Client: How can an antibody grip a surface crowded with acidic side chains, yet broken up by nonpolar patches and exposed backbone? My target is an ArsR family transcriptional regulator from Synechococcus elongatus.

Target sequence: MNSAALAQVADYFKLLSESSRLQVLCTLKEGALSVSEIVAASGLGQANVSKHLKLLHQAGVVSRTPRQGCVYYEICDSTVFELCEVVSQRLVQHLAEQQAVLSHWR

Starting antibody Fv: VH: EVQLVQSGAEVKKPGSSVKVSCKASGGSISDYAISWVRQAPGQGLEWMGVIKALLGRLNYAQKFQGRVTITADESTSTAYMELSSLRSEDTAVYYCARSERPYSAFDYWGQGTLVTVSS VL: NFMLTQPHSVSESPGKTVTISCTRSSGSIGSFNVQWYQQRPGSAPTTVIYEGDKRPSGVPDRFSGSIDSSSNSASLTISGLKTEDEADYYCQSLDSSTQQGVFGGGTKLTVL

Here is the predicted structure of the unmutated complex.
């Protein structure tokens, strides 16, 4: 993989580096929402939500649709979720291994 | 209490169309999504599509694209599914189901509408 | 554009435990919501598990759901089987990234 491709891969992984951006994505798992609906569902501030949506849209993870004076966002790529699932399963496995070690010290 | 009440059974000829209604009682459909699911005799469940009227979001299963039309009338709290160019394999029970969002779990199901396609 | 594969039938004795699998052909099953529905003959389906492992109000805690990423599958487990659990069971993946709500082929549970 050449250096330009590595940089693009690294930039994509940066999407996973902020829990608030992942919270924004999770609000969209069940369908499209307006910015105000994402603010209400995530509990984040509007400026923070708008920033994350811009980054997610630029990365091709969400699409935006203007409708009746509002802008709606929806998921159009599942790759970030697939990566999160892989990492989450590894974290769960690591915790289970630590718990098994501790139970043997009793 | 929320109920989804569907229109009665229908007998149709091949090549015709059918339009099934799904009325929400005890609540409004404008805040919810309505999905349509069918089940041929002795067969499994098959997803047809979903509408959420306030969002204007409407998605169809690829198999039914071009033959199915799903609509909603917020003033009567009624969703509709119309299937055109009917064939004998379209004989099925047609269900509507409600969810808070288009891709969230169904919390209520209609009683089903039998559509029989025969000559 | 994916399929969900379930066994055609399973059977077990009252009081025992059964597990029904649901394997997704492509894409990750854990990335989006998975539901399980129970359908008794002549009746509309009812939801017994949503979001992979959650029970709606009124569903007994002997019904449980799980996701296994290594096999790309979901499972419905019913412990303490009762004769009223005899039904058809369907999994569903609601995938908002492909805008589809695919069902599995269904599993007939017989309680002997």
């Amino acid at each position: 993989m050449n250096s330009a491709a590595l940089a693009q891969v690294a930039d994509y992984f940066k999407l996973l580096s902020e829990s608030s951006r992942l919270q924004v994505l999770c609000t969209l798992k069940e369908g499209a929402l307006s910015v105000s609906e994402i603010v209400a569902a995530s509990g984040l501030g509007q400026a923070n939500v708008s920033k994350h949506l811009k980054l997610l849209h630029q990365a091709g993870v969400v699409s935006r649709t203007p409708r009746q004076g509002c802008v709606y966002y929806e998921i159009c790529d599942s790759t970030v979720f697939e990566l999160c699932e892989v990492v989450s399963q590894r974290l769960v496995q690591h915790l289970a291994e630590q718990q098994a070690v501790l139970s043997h010290w009793r | 209490e929320v109920q989804l009440v569907q229109s009665g059974a229908e007998v149709k000829k091949p090549g015709s169309s059918v339009k099934v209604s799904c009325k929400a009682s005890g609540g409004s459909i404008s805040d919810y999504a309505i999905s349509w699911v069918r089940q041929a005799p002795g067969q499994g469940l098959e997803w047809m599509g979903v509408i959420k009227a306030l969002l204007g979001r409407l998605n169809y299963a690829q198999k039914f694209q071009g033959r199915v039309t799903i609509t909603a009338d917020e003033s009567t709290s009624t969703a509709y599914m119309e299937l055109s160019s009917l064939r004998s394999e379209d004989t099925a029970v047609y269900y509507c189901a409600r969810s808070e969002r288009p891709y969230s779990a169904f919390d209520y199901w209609g009683q089903g509408t039998l559509v029989t396609v025969s000559s | 554009n994916f399929m969900l594969t379930q066994p055609h039938s399973v059977s077990e004795s009252p009081g025992k435990t059964v597990t029904i699998s649901c394997t997704r052909s492509s894409g990750s099953i854990g990335s989006f919501n998975v539901q399980w529905y129970q359908q008794r003959p002549g009746s509309a389906p009812t939801t017994v598990i949503y979001e992979g492992d959650k029970r709606p109000s009124g569903v007994p805690d002997r019904f449980s759901g799980s996701i296994d990423s290594s096999s790309n599958s979901a499972s419905l487990t019913i412990s303490g089987l009762k004769t009223e659990d005899e039904a058809d069971y369907y999994c569903q993946s609601l995938d908002s990234s492909t805008q589809q709500g695919v069902f599995g082929g269904g599993t007939k549970l017989t309680v002997l």

Consultant: It has to pair the polar groups it covers and fit the surface between them. All structures and binding effects here are computational judgments of a predicted interface, not measurements. Numbering is sequential along each chain, and each candidate is compared with the template, the best design so far.

Client: What about heavy-chain G to Y at position 56, with light-chain S to N at position 28?

Consultant: The modelled interface deteriorates. In the template, heavy-chain G56 grazes target R67 and light-chain S28 hydrogen-bonds to target E85. The candidate has no reliable placement, so the cause is unclear.

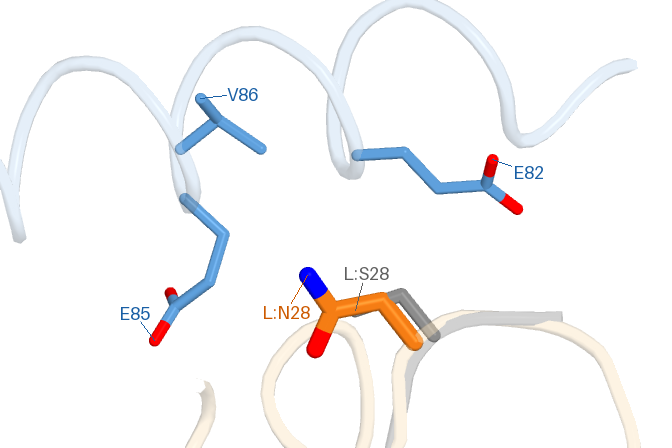
Light-chain S to N at position 28 near target E82, E85 and V86, with the old side chain gray, the new orange and target residues blue. Only one of the repeated predictions is pictured each time, with dashes for its possible hydrogen bonds; some don't hold up in repeat predictions, and the text doesn't count them.

Client: And light-chain S to F at position 28, with E to Q at position 51?

Consultant: This is expected to enhance affinity, and both changes enter the template. Light-chain F28 trades a hydrogen bond for packing against target E82, E85 and V86; even glutamates offer nonpolar carbons. Light-chain Q51 replaces a negative charge near target E30 with a hydrogen bond to it. Either change could explain the gain.

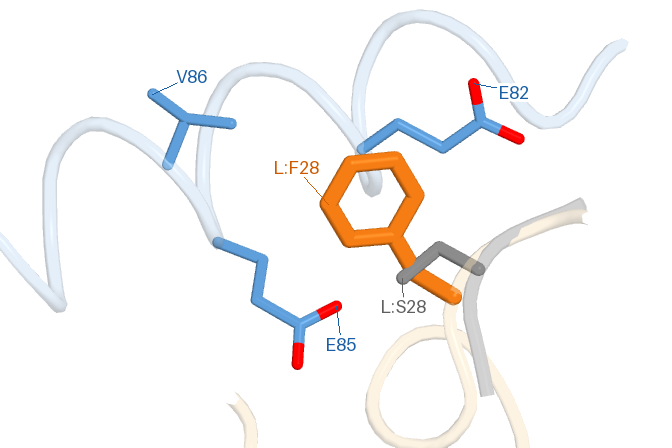
Light-chain S to F at position 28, beside target E82, E85 and V86.

Client: Heavy-chain R to H at position 57 and R to M at position 101, plus light-chain F to R at position 28?

Consultant: Predicted affinity falls sharply, and the docking is uncertain. Heavy-chain R101, in CDR-H3, donates hydrogen bonds to the backbone of target T27 and G31, which methionine's side chain cannot do. Heavy-chain R57's salt bridge to target E74 and the light-chain F28 ring also go, so blame cannot be assigned.

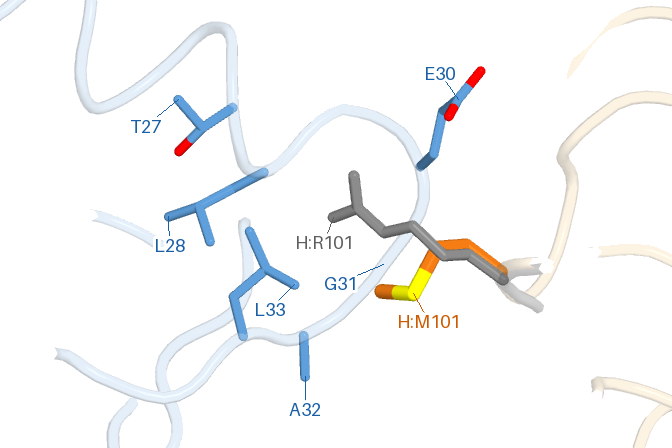
Heavy-chain R to M at position 101, overlaid on the template pose near target T27, E30 and G31.

Client: Heavy-chain R to H at position 101, with light-chain S to W at position 31?

Consultant: The modelled interface deteriorates badly, leaving no dependable pose. Histidine may be too short for arginine's contacts, or tryptophan may crowd the backbone hydrogen bond between light-chain S31 and target K29.

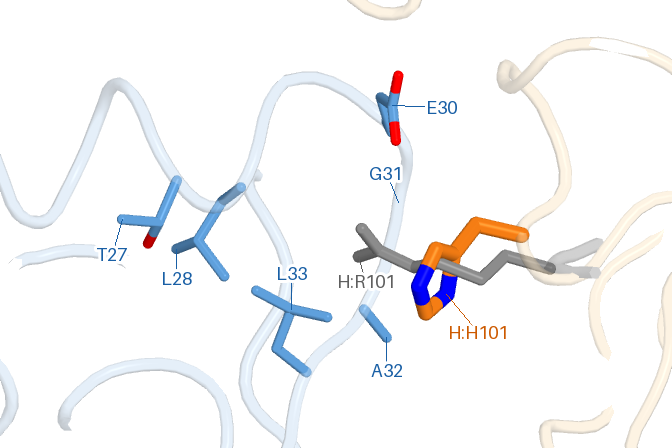
Heavy-chain R to H at position 101, near target T27, E30 and G31.

Client: Heavy-chain R to G at position 101, with light-chain F to K at position 28 and G to A at position 101?

Consultant: These are expected to reduce affinity greatly. No convincing pose emerges. Light-chain G101 has no consistent target contact, so I suspect the loss of the arginine or the ring.

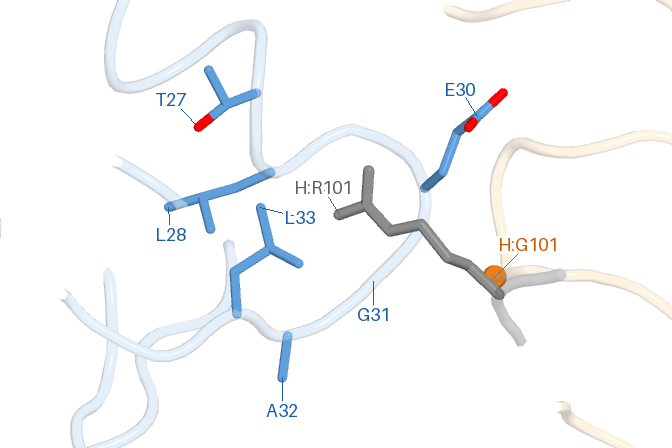
Heavy-chain R to G at position 101, overlaid on the template pose near target T27, G31 and L33.

Client: What does heavy-chain P to T at position 102 do?

Consultant: The modelled interface improves, and the template takes the change. Both residues only brush target E30, and heavy-chain R101 loses its salt bridge to that glutamate, so the contacts do not explain the gain.

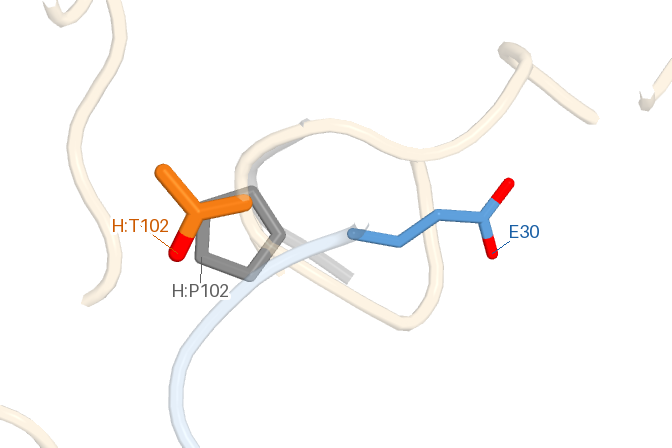
Heavy-chain P to T at position 102, near target E30.

Client: Heavy-chain R to L at position 57, with Y to F at position 103?

Consultant: Expected affinity drops steeply, with no trustworthy placement. Leucine cannot replace heavy-chain R57's salt bridge to target E74. Heavy-chain Y103 packs against target E30 and bonds to it backbone to backbone. Phenylalanine could in principle do both, making position 57 the likelier cause.

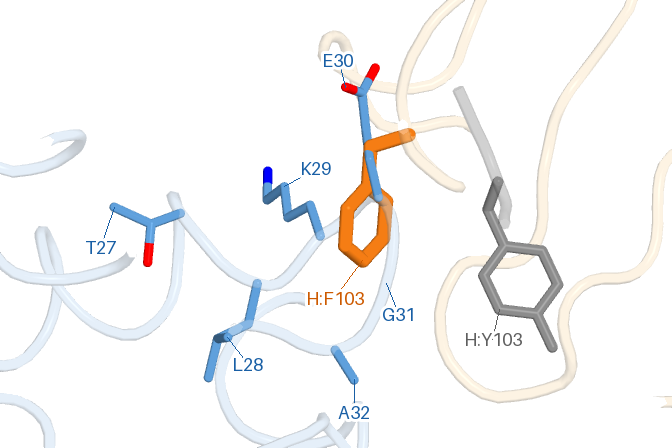
Heavy-chain Y to F at position 103, overlaid on the template pose near target K29, E30 and G31.

Client: Heavy-chain R to Y at position 57 and Y to H at position 103, plus light-chain S to V at position 96?

Consultant: The trio is expected to enhance affinity and joins the template. Heavy-chain Y57 swaps the salt bridge for a hydrogen bond to target E74, and lies against A32, Y72 and E74. Light-chain V96 gives up a hydrogen bond to target K29's backbone to nestle along I75 through S78. Heavy-chain H103 keeps the tyrosine's contacts. Broader packing plausibly helps, though this candidate isolates no single change.

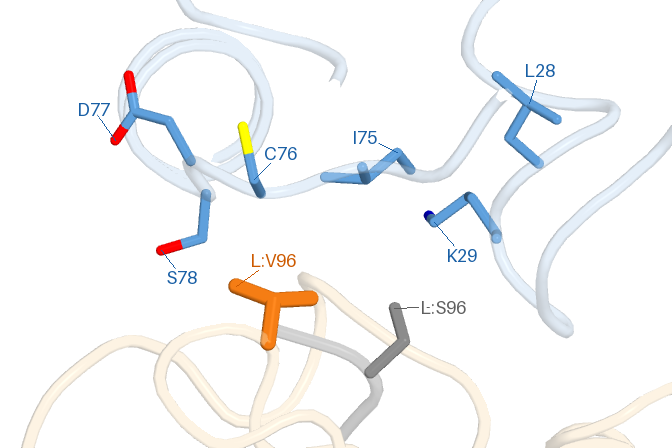
Light-chain S to V at position 96, beside target K29 and I75 through S78.

Client: And heavy-chain L to E at position 54?

Consultant: The modelled interface improves, so this carries forward. Leucine hardly reaches target C70, while glutamate sits near target E37, normally an unfavorable pairing. Heavy-chain G56 gains a backbone hydrogen bond to target R67, so the benefit may be indirect.

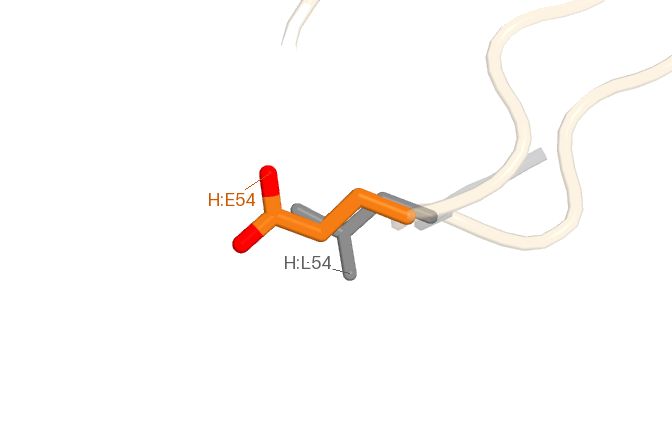
Heavy-chain L to E at position 54, with no target residue close enough to draw.

Client: Light-chain F to S at position 28, with F to L at position 32?

Consultant: This is expected to reduce affinity severely, and the pose is unresolved. Light-chain F28 covers target E82, E85 and V86, while light-chain F32 covers target K29, I75, S78 and F81. Smaller side chains probably cannot replace both CDR-L1 rings.

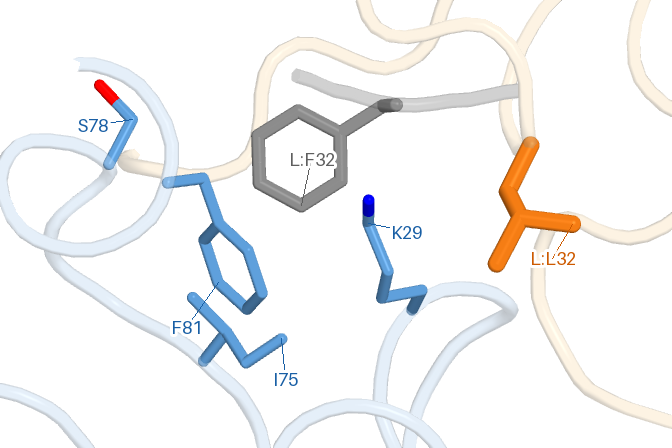
Light-chain F to L at position 32, overlaid on the template pose near target K29, I75, S78 and F81.

Client: Heavy-chain L to I at position 55, G to E at position 56 and S to N at position 104?

Consultant: The modelled interface deteriorates markedly. Heavy-chain L55 touches target A32, L33, S34 and Y72; isoleucine, branching nearer the backbone, keeps only A32. Heavy-chain E56 meets target R67 without glycine's backbone hydrogen bond, while heavy-chain N104 still touches target E30. Light-chain hydrogen bonds to target E30 and E85 also disappear, suggesting a wider disturbance.

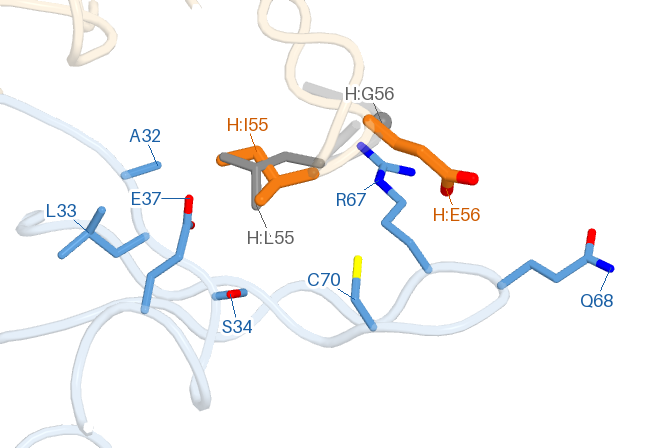
Heavy-chain L to I at position 55 and G to E at position 56, near target A32, L33, S34 and R67.

Client: Heavy-chain Y to R at position 57, with light-chain V to F at position 96?

Consultant: Predicted affinity is much lower. Arginine regains the salt bridge to target E74 but lacks tyrosine's packing. Light-chain F96 keeps target I75 and reaches S78, but leaves C76 and D77. Either change could contribute.

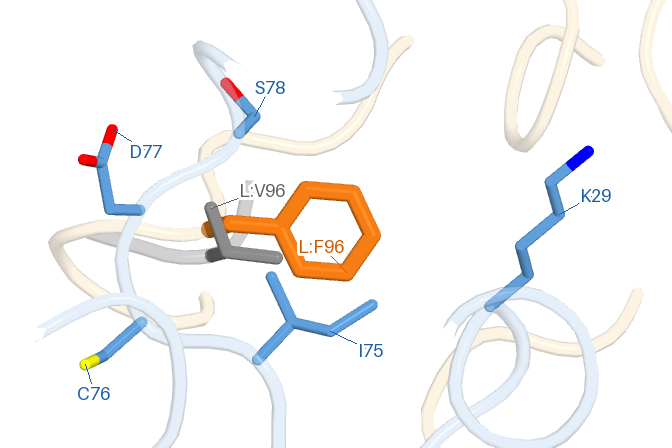
Light-chain V to F at position 96, beside target I75 through S78.

Client: Heavy-chain R to I at position 101, with light-chain G to S at position 30 and Q to S at position 51?

Consultant: The modelled interface deteriorates greatly, with no credible docking. Isoleucine cannot supply arginine's hydrogen bonds, and light-chain S51 may fall short of target E30. Light-chain G30 only skims target K29 and E85, so its role is unclear.

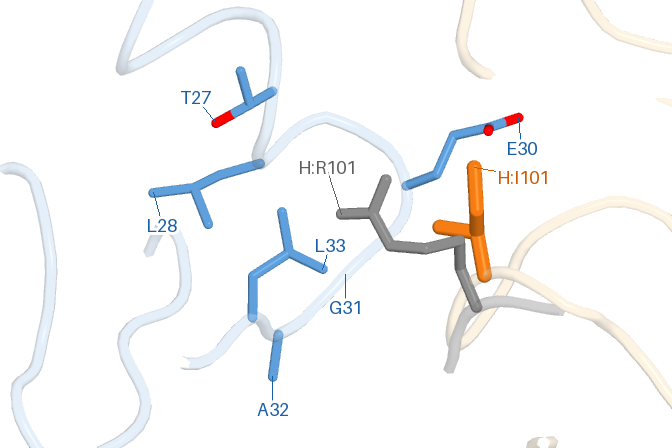
Heavy-chain R to I at position 101, overlaid on the template pose near target T27, E30 and G31.

Client: Heavy-chain G to E at position 56, with light-chain V to L at position 96?

Consultant: The pair is expected to reduce affinity. Heavy-chain E56 forms a salt bridge with target R67 but loses the backbone hydrogen bond, and light-chain L96 exchanges target C76 for S78. A new charge pair apparently does not ensure a better fit.

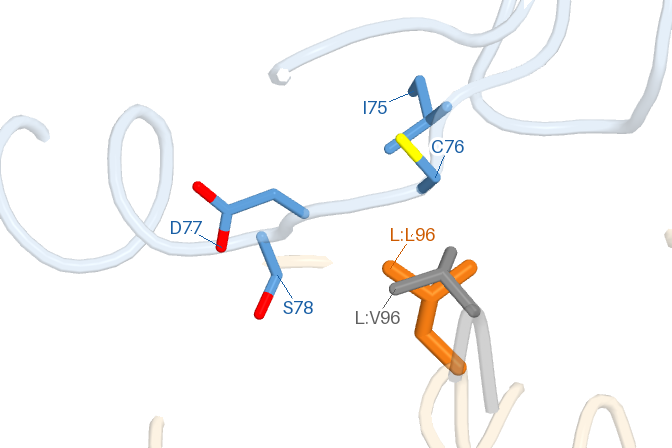
Light-chain V to L at position 96, beside target I75 through S78.

Client: And heavy-chain Y to R at position 57 alone?

Consultant: The modelled interface deteriorates sharply. The salt bridge to target E74 returns, but the ring's packing goes, along with hydrogen bonds from heavy-chain G56 and T102 to target R67 and A32. This isolates tyrosine's value, probably in combining packing with polar bonding.

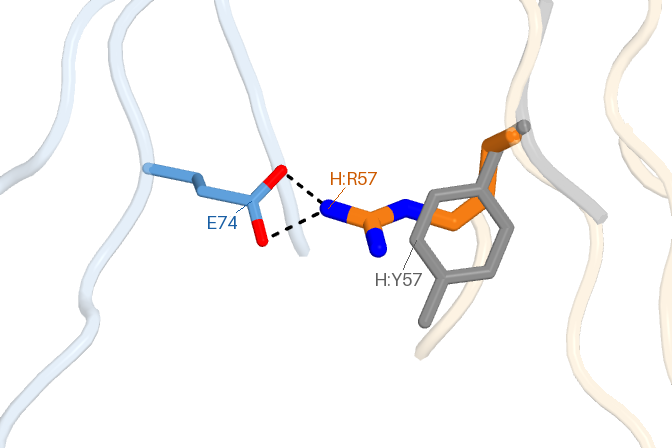
Heavy-chain Y to R at position 57 near target E74, with the template overlaid on the new pose.

Client: Which design comes out best?

Consultant: The template with heavy-chain E54, Y57, T102 and H103 and light-chain F28, Q51 and V96. Its interface is confidently modelled, and its predicted affinity is far better than the starting design's.

Its sequence: VH: EVQLVQSGAEVKKPGSSVKVSCKASGGSISDYAISWVRQAPGQGLEWMGVIKAELGYLNYAQKFQGRVTITADESTSTAYMELSSLRSEDTAVYYCARSERTHSAFDYWGQGTLVTVSS VL: NFMLTQPHSVSESPGKTVTISCTRSSGFIGSFNVQWYQQRPGSAPTTVIYQGDKRPSGVPDRFSGSIDSSSNSASLTISGLKTEDEADYYCQSLDVSTQQGVFGGGTKLTVL

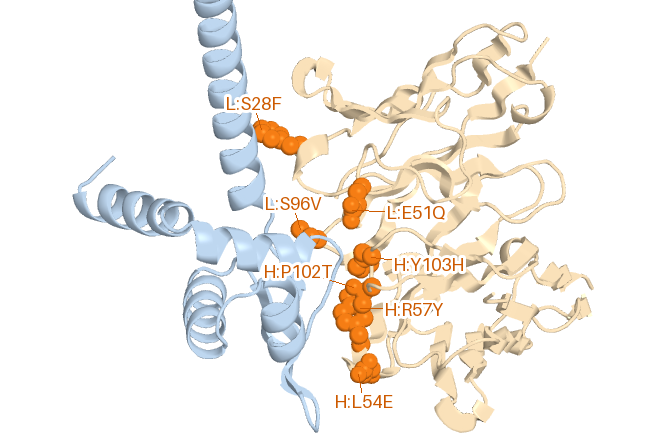
The final complex, with the target pale blue, the binder pale orange and side chains differing from the start as orange spheres.

Client: So what does this target want?

Consultant: The predictions favor close packing combined with hydrogen bonds. The clearest case is tyrosine at heavy-chain 57, against target A32, Y72 and E74. Heavy-chain T102 and E54 also have individual support, though their mechanisms are uncertain.

Combined changes point to arginine at heavy-chain 101 for the target's exposed backbone, with leucine at 55 and glycine at 56. On the light-chain side, they favor aromatic rings at 28 and 32, compact valine at 96, and a neutral amide at 51 facing target E30.

They argue against placing an acid beside target E30, shrinking both light-chain rings, or trading ring packing for a salt bridge. Replacing heavy-chain R101 or G56 also looks risky: every such candidate is predicted to fare worse, though always alongside other changes.